The target is the abortive phage resistance protein from Streptococcus, or possibly one domain of it: MARKKSRGRQNPPQIQIYTEGQTEVLYFNQLKKHFRVKDRKKLTIKHLNKQGLNLFHHANTLYRKHDFDVSPTDIVLVIDNDQTSISDLERLKEGCHQKGYQVIFSNHSFELWILLHFERVSTFMENQALLRRLNQVIGGKYQKTDEHFIEKLVSKVHQAIEYSKEIPAEIIDFSRNPYTNAGKIIPSLFIIDNIL
The starting binder is a nanobody, numbered, like the target, sequentially along the chain: EVQLVESGGGLVQAGGSLRLSCAASGSTLSDYGLRWYRQAPGKQRELVASIWKVFPDDYVDSVKGRFTISRDNAENTLYLQMNSLKPEDTAVYYCWDPGYSDDDAGYWGQGTQVTVSS

This is the structural model for those sequences.
């Protein structure tokens, strides 16, 4: 077993966030810009252009490339229910548990987490209803590529964390709607205090 | 389709004030993130101010305390009050309404020139 000799870390510990969509990349980059990463870890966010179980398999390939000095528990997959079957999600959950990866899951989509920046959510919503509600709240059509909106949005991340506490997130439940555990995992990655 | 027409630009001495207007026709201004941008010669267009339904008004650091964004729904008009003007504020100023379209571009005005002499 050609394991490298460990004398303590030569490089800073890293966090790798792998996302299904570009909106999540913009969001986590804005968090990274405005908040310190816990334990001074170096944080990298990548849109892998893969969905569900394929995202997990691609993350395994990246982990095996040996250009990572990263703990499996510092690999975070960001997924939602929009384009992935329940059976594939359960396989992903089991695989991530076996590997030690973390999963941020939002039902029906990451836009639930966005909506939580503005209001509490307790009502079942299919994705179209979720987007319609988000449009009503923000006063216009939500635009995934609007970097300035996302920059303003992260100023409300503390509110999103508070509002998400009404959604039990101890275990991932792919059938629960609304569901997100972003409010549990984000504070474990970033020091959420005041926007600097 | 929304049409946006800026007005109120001109030549002003440093320390002076101007009020820019952006009148919309064809549809009402959206509540979502209306913005003023500016572009100085040879530079990229930069965000100056934004007004939102759900966020506090926002400004680029160089104009904070000097510029105020506002809107008048009865007149369907967005404003930028510019006080204590400096030569570095010289630019073409554009209003932008993201609208309700699925298009990523939104609606731009034609721009109005602001020139601040020293």
């Amino acid at each position: 077993m050609a394991r490298k000799k460990s004398r303590g870390r030569q490089n800073p510990p890293q966090i790798q966030i792998y996302t299904e969509g570009q909106t999540e990349v913009l969001y986590f980059n804005q968090l990274k810009k405005h908040f310190r990463v816990k334990d001074r870890k170096k944080l990298t966010i990548k849109h892998l252009n893969k969905q569900g179980l394929n995202l997990f398999h691609h993350a395994n390939t990246l982990y095996r490339k040996h250009d990572f000095d990263v703990s499996p528990t510092d690999i975070v997959l960001v997924i939602d229910n929009d384009q992935t079957s329940i059976s594939d999600l359960e396989r992903l959950k089991e695989g991530c548990h076996q590997k030690g990866y973390q999963v941020i899951f939002s039902n029906h989509s990451f836009e639930l987490w966005i909506l939580l920046h503005f209001e509490r959510v307790s009502t079942f919503m299919e994705n179209q209803a979720l987007l319609r509600r988000l449009n009503q709240v923000i006063g216009g059509k939500y635009q995934k590529t609007d970097e300035h909106f996302i920059e303003k949005l992260v100023s409300k991340v503390h509110q999103a964390i508070e509002y998400s506490k009404e959604i039990p997130a101890e275990i991932i439940d792919f059938s629960r709607n609304p569901y997100t555990n972003a409010g549990k995992i984000i504070p474990s990655l970033f020091i959420i205090d005041n926007i600097l | 389709e929304v049409q946006l027409v800026e007005s109120g630009g001109g030549l002003v001495q440093a320390g002076g004030s101007l009020r820019l207007s952006c009148a919309a026709s064809g549809s009402t201004l959206s509540d979502y993130g209306l913005r003023w941008y500016r572009q100085a010669p040879g530079k990229q267009r930069e965000l100056v101010a934004s007004i939102w339904k759900v966020f506090p008004d926002d400004y680029v650091d160089s104009v904070k305390g000097r510029f105020t964004i506002s809107r008048d729904n009865a007149e369907n008009t967005l404003y930028l009050q510019m006080n204590s003007l400096k030569p570095e504020d010289t630019a073409v100023y554009y209003c932008w309404d993201p609208g309700y379209s699925d298009d990523d571009a939104g609606y731009w005005g034609q721009g109005t020139q602001v020139t601040v002499s020293s």
The structures and the binding effects described here are all computed; plausible as they may be, they are predictions, not measurements.

We begin in CDR2 of the nanobody with the mutation K53Y. In the starting design, which is our first incumbent, K53 makes an H-bond to the backbone of the target's Q136 and packs against the target's V137 and I138, at the end of a helix. Tyrosine is also long, but it is aromatic and carries no charge. The result is a predicted loss, so the incumbent stays. In the model, Y53 keeps only the packing on I138. The likely reason is that the ring does not replace lysine's H-bond to the Q136 backbone.

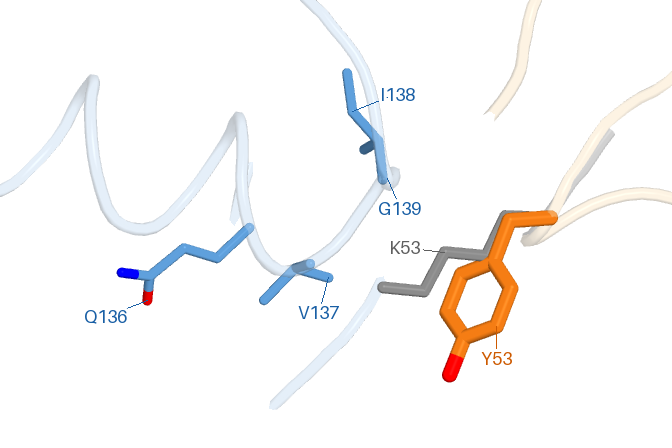
Close-up of K53Y, with the old side chain in gray, the new one in orange and the target's Q136, V137, I138 and G139 in blue. These views use one predicted model apiece and draw its polar contacts as dashes; only those that persist from model to model count as bonds in the text.

The next step moves one residue along CDR2, to V54Y. V54 is a small hydrophobic side chain packed among three hydrophobic residues of the target: F118, V137 and I138. Tyrosine puts a much larger side chain, with a polar hydroxyl, in the same place. The predicted effect is strongly negative, and the incumbent is kept. The model no longer settles on a trustworthy arrangement of the two proteins, so there are no new contacts to read. Size is the plausible culprit: a spot that fits valine may have no room for a ring.

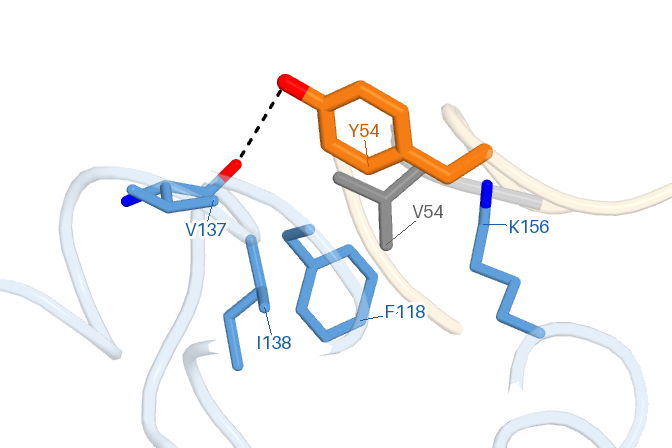
Close-up of V54Y, with the target's F118, V137, I138 and K156.

Now consider F55Y, still in CDR2. F55 has the widest hydrophobic contact of the loop, touching the target's F118, F149, K152, L153 and K156, all on helices. The mutation keeps the ring and adds one hydroxyl. Even so, a large predicted loss follows, and the incumbent stands. The predicted complex is again too uncertain to give contacts for Y55. One inference is that the added polar group is poorly tolerated where the phenylalanine is surrounded by hydrophobic surface.

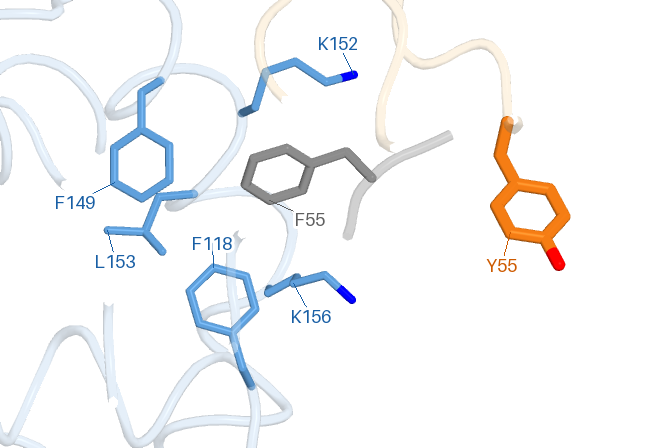
Close-up of F55Y, the variant laid onto the earlier design's pose, with the target's F118, F149, K152, L153 and K156.

The same position is then changed to glutamate, F55E. Two of the residues that F55 touches, the target's K152 and K156, are positively charged, so one could argue that an acid belongs here. One could equally point to the target's F118, F149 and L153, which offer an acid nothing. The prediction is a large loss, and the incumbent does not change. No dependable pose comes out for E55. It seems that the possible attraction to the lysines does not make up for the lost hydrophobic packing.

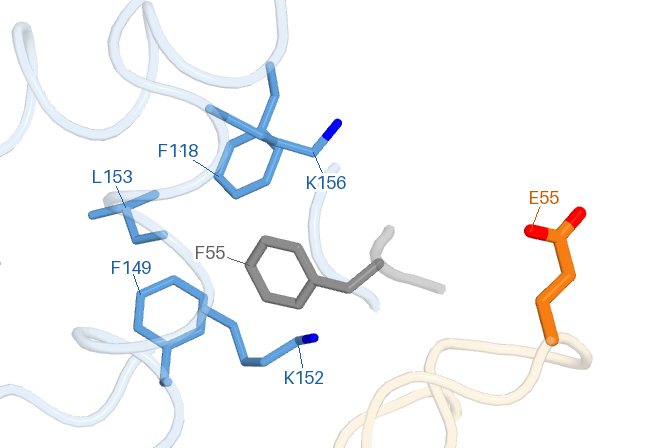
Close-up of F55E, the variant laid onto the earlier design's pose, with the target's F118, F149, K152, L153 and K156.

W52H tests the third large contact residue of CDR2. W52 lies against the target's H148, F149 and K152, along one helix. Histidine is aromatic too, but smaller and more polar. Binding is predicted to suffer badly, and the incumbent remains. The model cannot place the complex with confidence, so H52 has no contacts to report. Histidine probably offers too little hydrophobic surface to stand in for tryptophan.

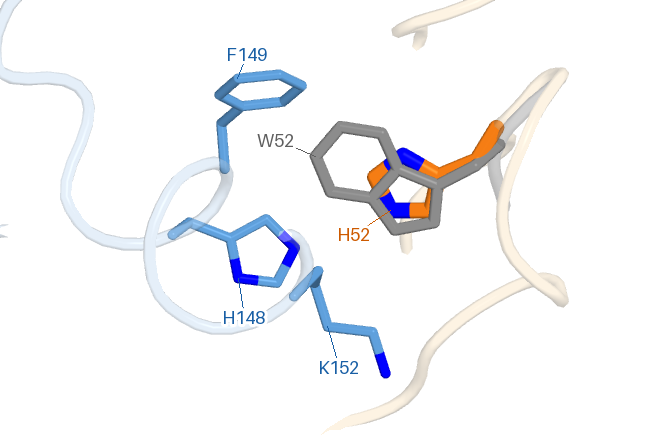
Close-up of W52H, with the target's H148, F149 and K152.

The following step turns to CDR3 with P98A. P98 sits at the edge of the interface and makes only marginal contact with the target's Q143, in a loop. Alanine is smaller and gives the backbone more freedom than proline does. The predicted effect is positive, and the design with A98 becomes the new incumbent. A98 itself touches Q143 no more than proline did. The one new contact is elsewhere, where the binder's Y32 now packs on the target's K141. That is thin evidence, and the contacts do not really explain the gain; a more flexible CDR3 is one possibility.

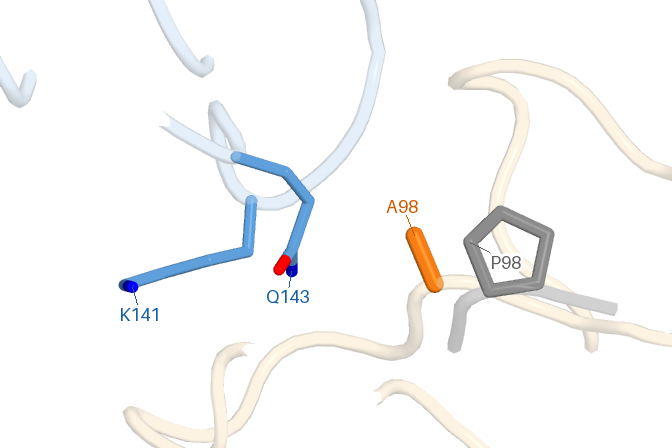
Close-up of P98A, with the target's K141 and Q143.

With A98 in place, Y32E changes CDR1. Y32 is a busy residue: it packs on the target's I138, G140, K141, Q143, D146 and F149, makes an H-bond to D146, and shares a backbone-to-backbone H-bond with G139. Glutamate can form H-bonds but has no ring, and it brings a negative charge. This is a large predicted loss, so the incumbent carries on. E32 keeps the backbone H-bond with G139 and packs only on I138 and G139. The H-bond to D146 is gone, as one might expect when two acids face each other.

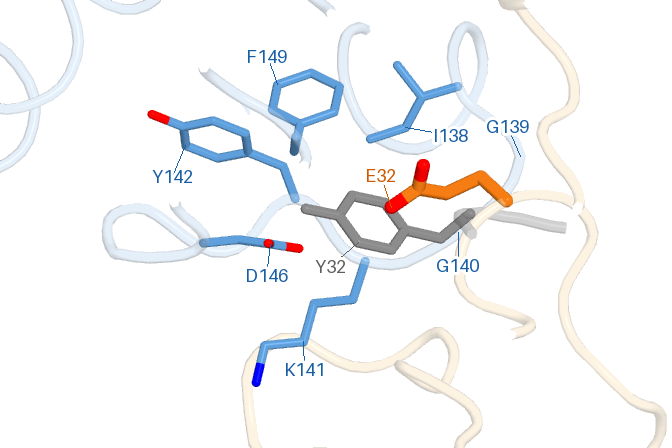
Close-up of Y32E, with the target's I138, G139, G140, K141, Y142, D146 and F149.

Y32L asks a different question of the same residue: is hydrophobic bulk enough? Leucine can still fill space beside the target's I138 and F149, but its side chain cannot form an H-bond. The answer from the model is a large loss, and the incumbent is unchanged. L32 holds on to the packing with I138, G140 and F149 and to the backbone H-bond with G139. What it lacks is the H-bond to D146 and the packing on K141, Q143 and D146. Hydrophobic contact alone therefore seems insufficient here.

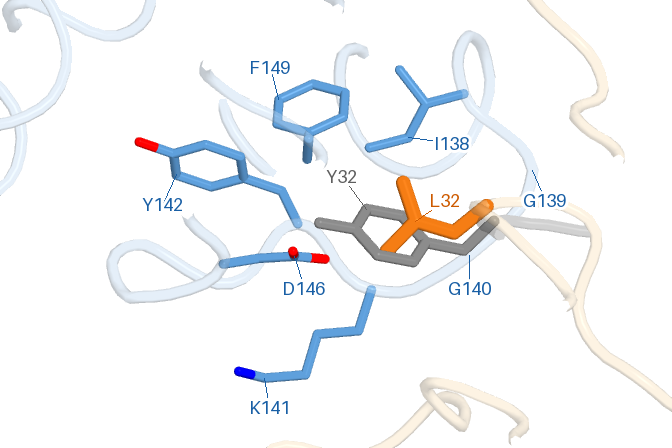
Close-up of Y32L, with the target's I138, G139, G140, K141, Y142, D146 and F149.

Next door in CDR1, the mutation is D31Y. D31 packs on the target's G139 and shares a backbone-to-backbone H-bond with it. Tyrosine swaps a small charged side chain for a large aromatic one. The predicted effect is close to neutral, and the incumbent is retained. Y31 makes the same two contacts with G139 as D31 did. Since the H-bond runs through the backbone, it can survive a change of side chain, which fits the flat result.

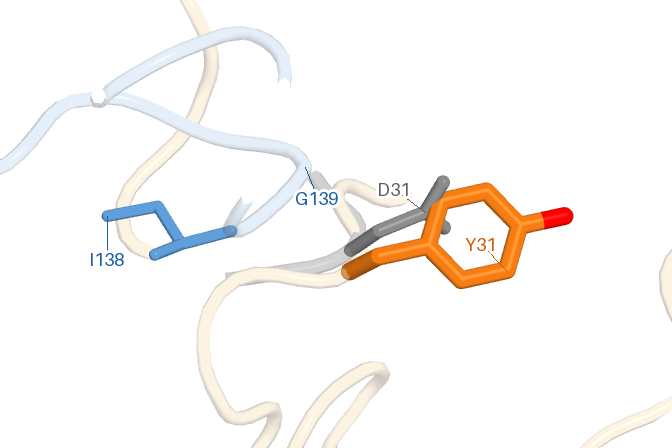
Close-up of D31Y, with the target's I138 and G139.

Back in CDR3, A98H replaces the small A98, which only grazes the target's Q143, with a larger side chain that can form H-bonds. There is no clear predicted change, and the incumbent keeps its place. Yet the contacts do change: H98 packs on Q143 and forms an H-bond to it, and the binder's Y100 now packs on the target's K141, while Y32 gives up its own packing on K141. Gains and losses may roughly cancel. An added H-bond on a model does not guarantee a better prediction.

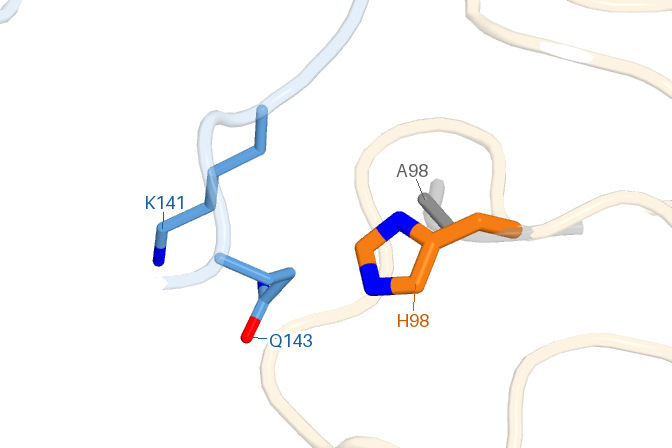
Close-up of A98H, with the target's K141 and Q143.

Y32S returns to CDR1 and to the tyrosine that packs broadly and bonds with the target's D146. Serine keeps a hydroxyl but loses the ring and most of the size. The predicted loss is large, and the incumbent survives. S32 forms an H-bond to the backbone of the target's I138, packs on G139 and keeps the backbone H-bond with G139. Other binder residues pick up H-bonds as well: D58 to H148, Y100 to the backbone of G139, and the backbone of S101 to K141. K53, however, loses its H-bond to the backbone of V137 and its packing there. The new polar contacts apparently do not pay for the tyrosine's lost packing and its H-bond to D146.

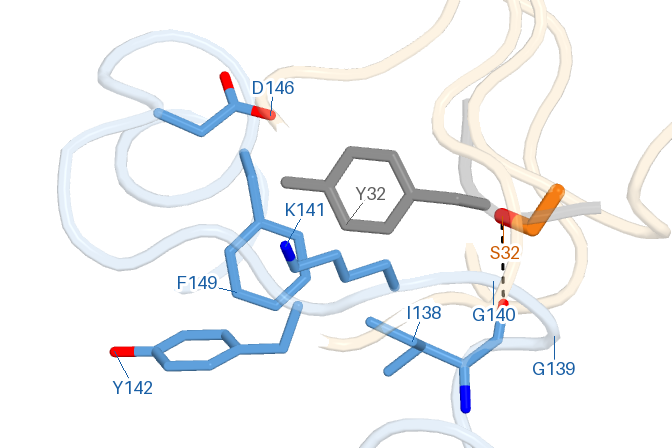
Close-up of Y32S, with the target's I138, G139, G140, K141, Y142, D146 and F149.

F55W goes back to the CDR2 phenylalanine that packs on the target's F118, F149, K152, L153 and K156. Tryptophan is aromatic and largely hydrophobic, but bigger, and it has a polar N–H. The prediction is strongly negative; the incumbent stays put. No reliable pose is found for W55, so the reason must be guessed. Greater size, the polar group or both may be too much for this site.

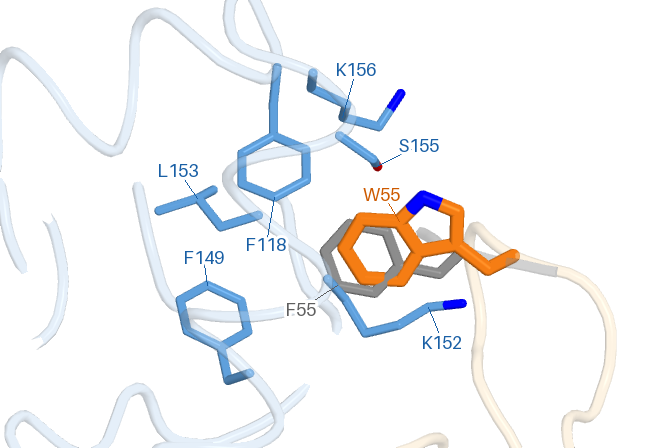
Close-up of F55W, with the target's F118, F149, K152, L153, S155 and K156.

At the same position, F55S goes the other way in size, putting a small polar side chain where the phenylalanine covers the target's F118, F149, K152, L153 and K156. Again the predicted loss is large, and the incumbent is not replaced. The complex is not modelled with confidence, and S55 has no contacts we can trust. Serine simply cannot supply the hydrophobic surface that phenylalanine does, which is the likely reason.

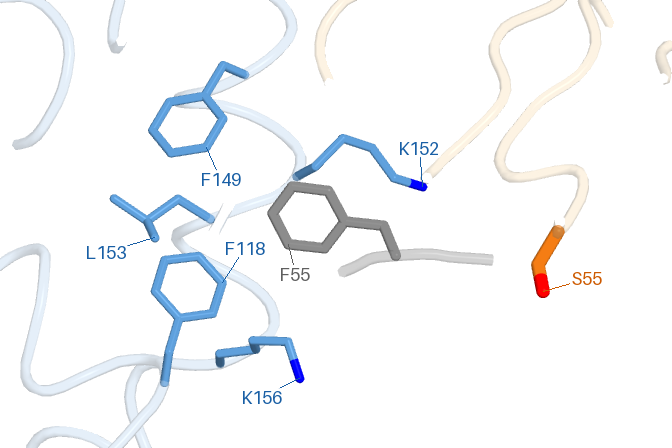
Close-up of F55S, the variant laid onto the earlier design's pose, with the target's F118, F149, K152, L153 and K156.

The next mutation, Y100N, is in CDR3. Y100 packs on the target's G140, in the loop after the first contact helix. Asparagine is smaller, polar and not aromatic. Here the model gives a predicted gain, and the design with N100 becomes the incumbent. N100 has only a glancing contact with the target's K141, and the binder's V54 loses its packing on V137. On contacts alone this looks like a step backwards, so they do not account for the improvement.

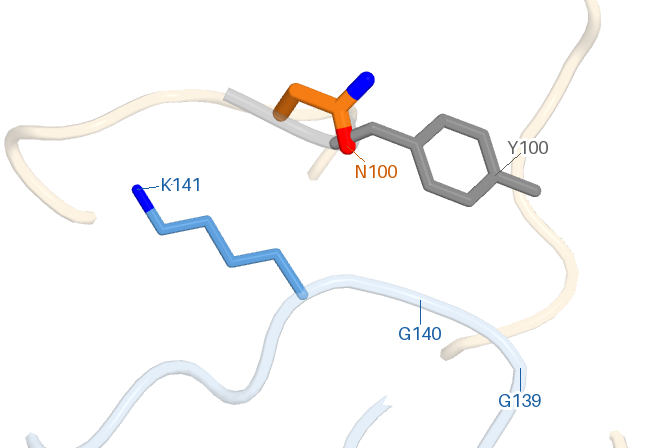
Close-up of Y100N, with the target's G139, G140 and K141.

D31I revisits CDR1, where D31 packs on the target's G139 and pairs with it backbone to backbone. Isoleucine is hydrophobic and branched close to the backbone. The predicted effect is strongly negative, and the incumbent holds. I31 has no lasting contact with the target. Its neighbour Y32 also loses the backbone H-bond with G139 and the packing on I138 and G140, though Y32 and K53 now pack on G139 and V54 on V137. The loss of both backbone H-bonds to G139 is a reasonable explanation; the branched side chain may disturb the loop.

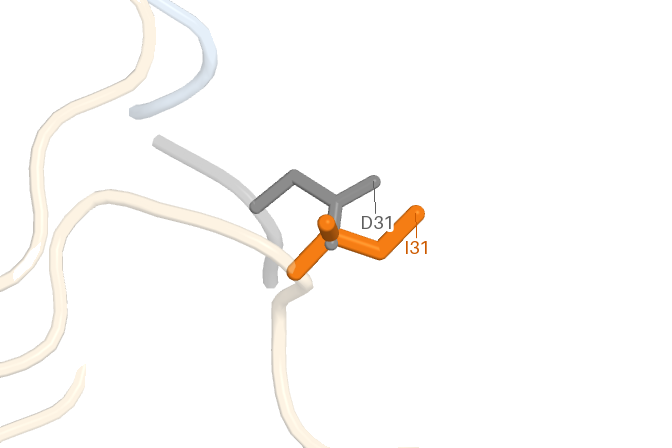
Close-up of D31I, the old binder laid onto the new pose, with no target residue close enough to be drawn.

Two residues further along CDR1 comes G33N. G33 makes no steady contact with the target. Asparagine gives this position a polar side chain where there was none. It is a predicted loss, and the incumbent continues. N33 does not reach the target either, but its neighbours shift: D31 loses both its backbone H-bond with G139 and its packing there, and Y32 no longer packs on Q143. The added side chain probably alters the loop's shape, so a residue can matter without touching the target.

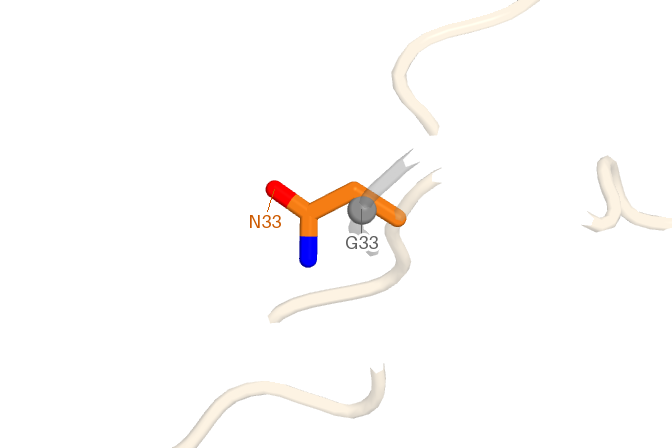
Close-up of G33N, with no target residue close enough to be drawn.

In CDR3, D104L replaces an acid that lightly brushes the target's Q143, K144 and T145. Leucine is similar in size but hydrophobic and uncharged. The predicted effect is positive, making the design with L104 the new incumbent. L104 packs on the target's Q143 and D146, and its backbone forms an H-bond to Q143. The backbones of S101 and D103 gain H-bonds to Q143 too. Removing a negative charge near the target's D146 may help, alongside the closer fit of the loop.

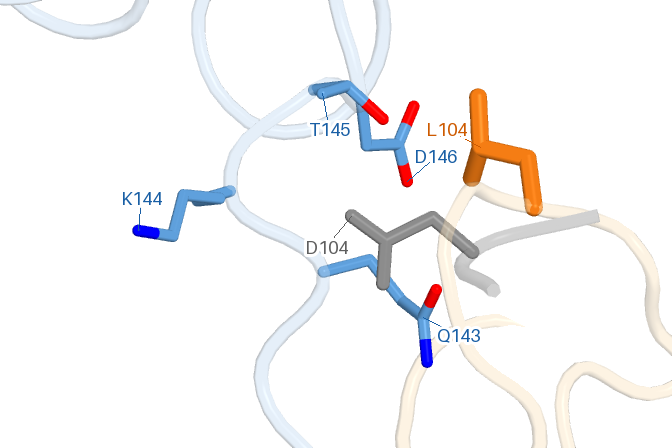
Close-up of D104L, with the target's Q143, K144, T145 and D146.

N100F puts an aromatic ring back at position 100 of CDR3, where N100 only skims the target's K141. Phenylalanine resembles the original tyrosine without its hydroxyl. A predicted loss results, and the incumbent is kept. F100 does pack on the target's G140, and G99 gains a backbone-to-backbone H-bond with K141. Against that, S101 and D103 lose their backbone H-bonds to Q143, and L104 loses its packing on D146. The bulky ring may pull the loop away from the arrangement that favors those contacts.

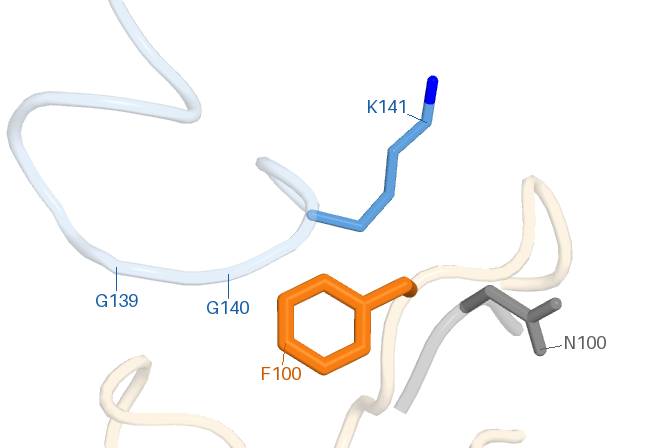
Close-up of N100F, with the target's G139, G140 and K141.

The overall best is therefore the incumbent carrying P98A, Y100N and D104L, with a large predicted gain over the starting design: EVQLVESGGGLVQAGGSLRLSCAASGSTLSDYGLRWYRQAPGKQRELVASIWKVFPDDYVDSVKGRFTISRDNAENTLYLQMNSLKPEDTAVYYCWDAGNSDDLAGYWGQGTQVTVSS

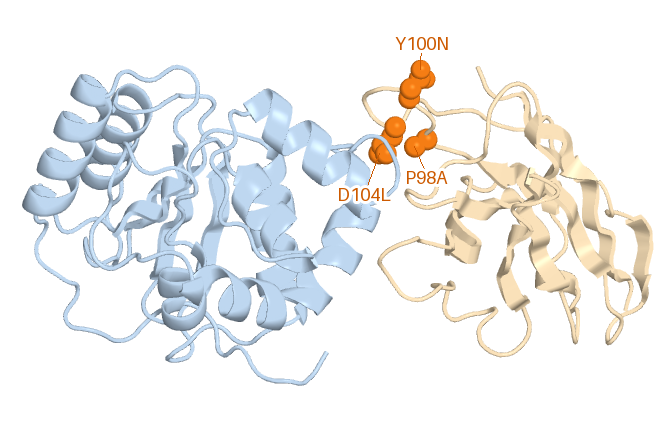
The whole final complex, with the target in pale blue, the binder in pale orange and the side chains that differ from the start as orange spheres.

What does this target want from a binder, as far as the predictions go? At the centre, they favor hydrophobic CDR2 side chains of the right size against the target's helices. F55 is the strictest case: tyrosine, tryptophan, glutamate and serine all bring large predicted losses. V54 and W52 look similarly demanding, though each has only one substitution behind it. K53 is better left as lysine than changed to tyrosine, probably for its H-bond to the target's backbone.

In CDR1, position 32 favors tyrosine, which combines a ring with an H-bond to the target's D146; an acid, a purely hydrophobic side chain and a small hydroxyl each fall well short. Position 31 works mainly through its backbone H-bond with G139, so it accepts tyrosine but not isoleucine. Glycine is the better choice at 33, where asparagine disturbs its neighbours. R35 and D58 form modelled salt bridges with the target's D146 and K152; they were never varied, so keeping them is prudent rather than tested.

CDR3 has more room for improvement. The predictions favor alanine over proline at 98, with histidine about equal to alanine; asparagine over a large aromatic at 100; and leucine over aspartate at 104, where the loop's backbone can bond with the target's Q143. The reasons for the gains at 98 and 100 remain unclear. Above all, avoid polar or badly sized replacements at the hydrophobic centre, and avoid CDR1 changes that break the backbone pairing with G139.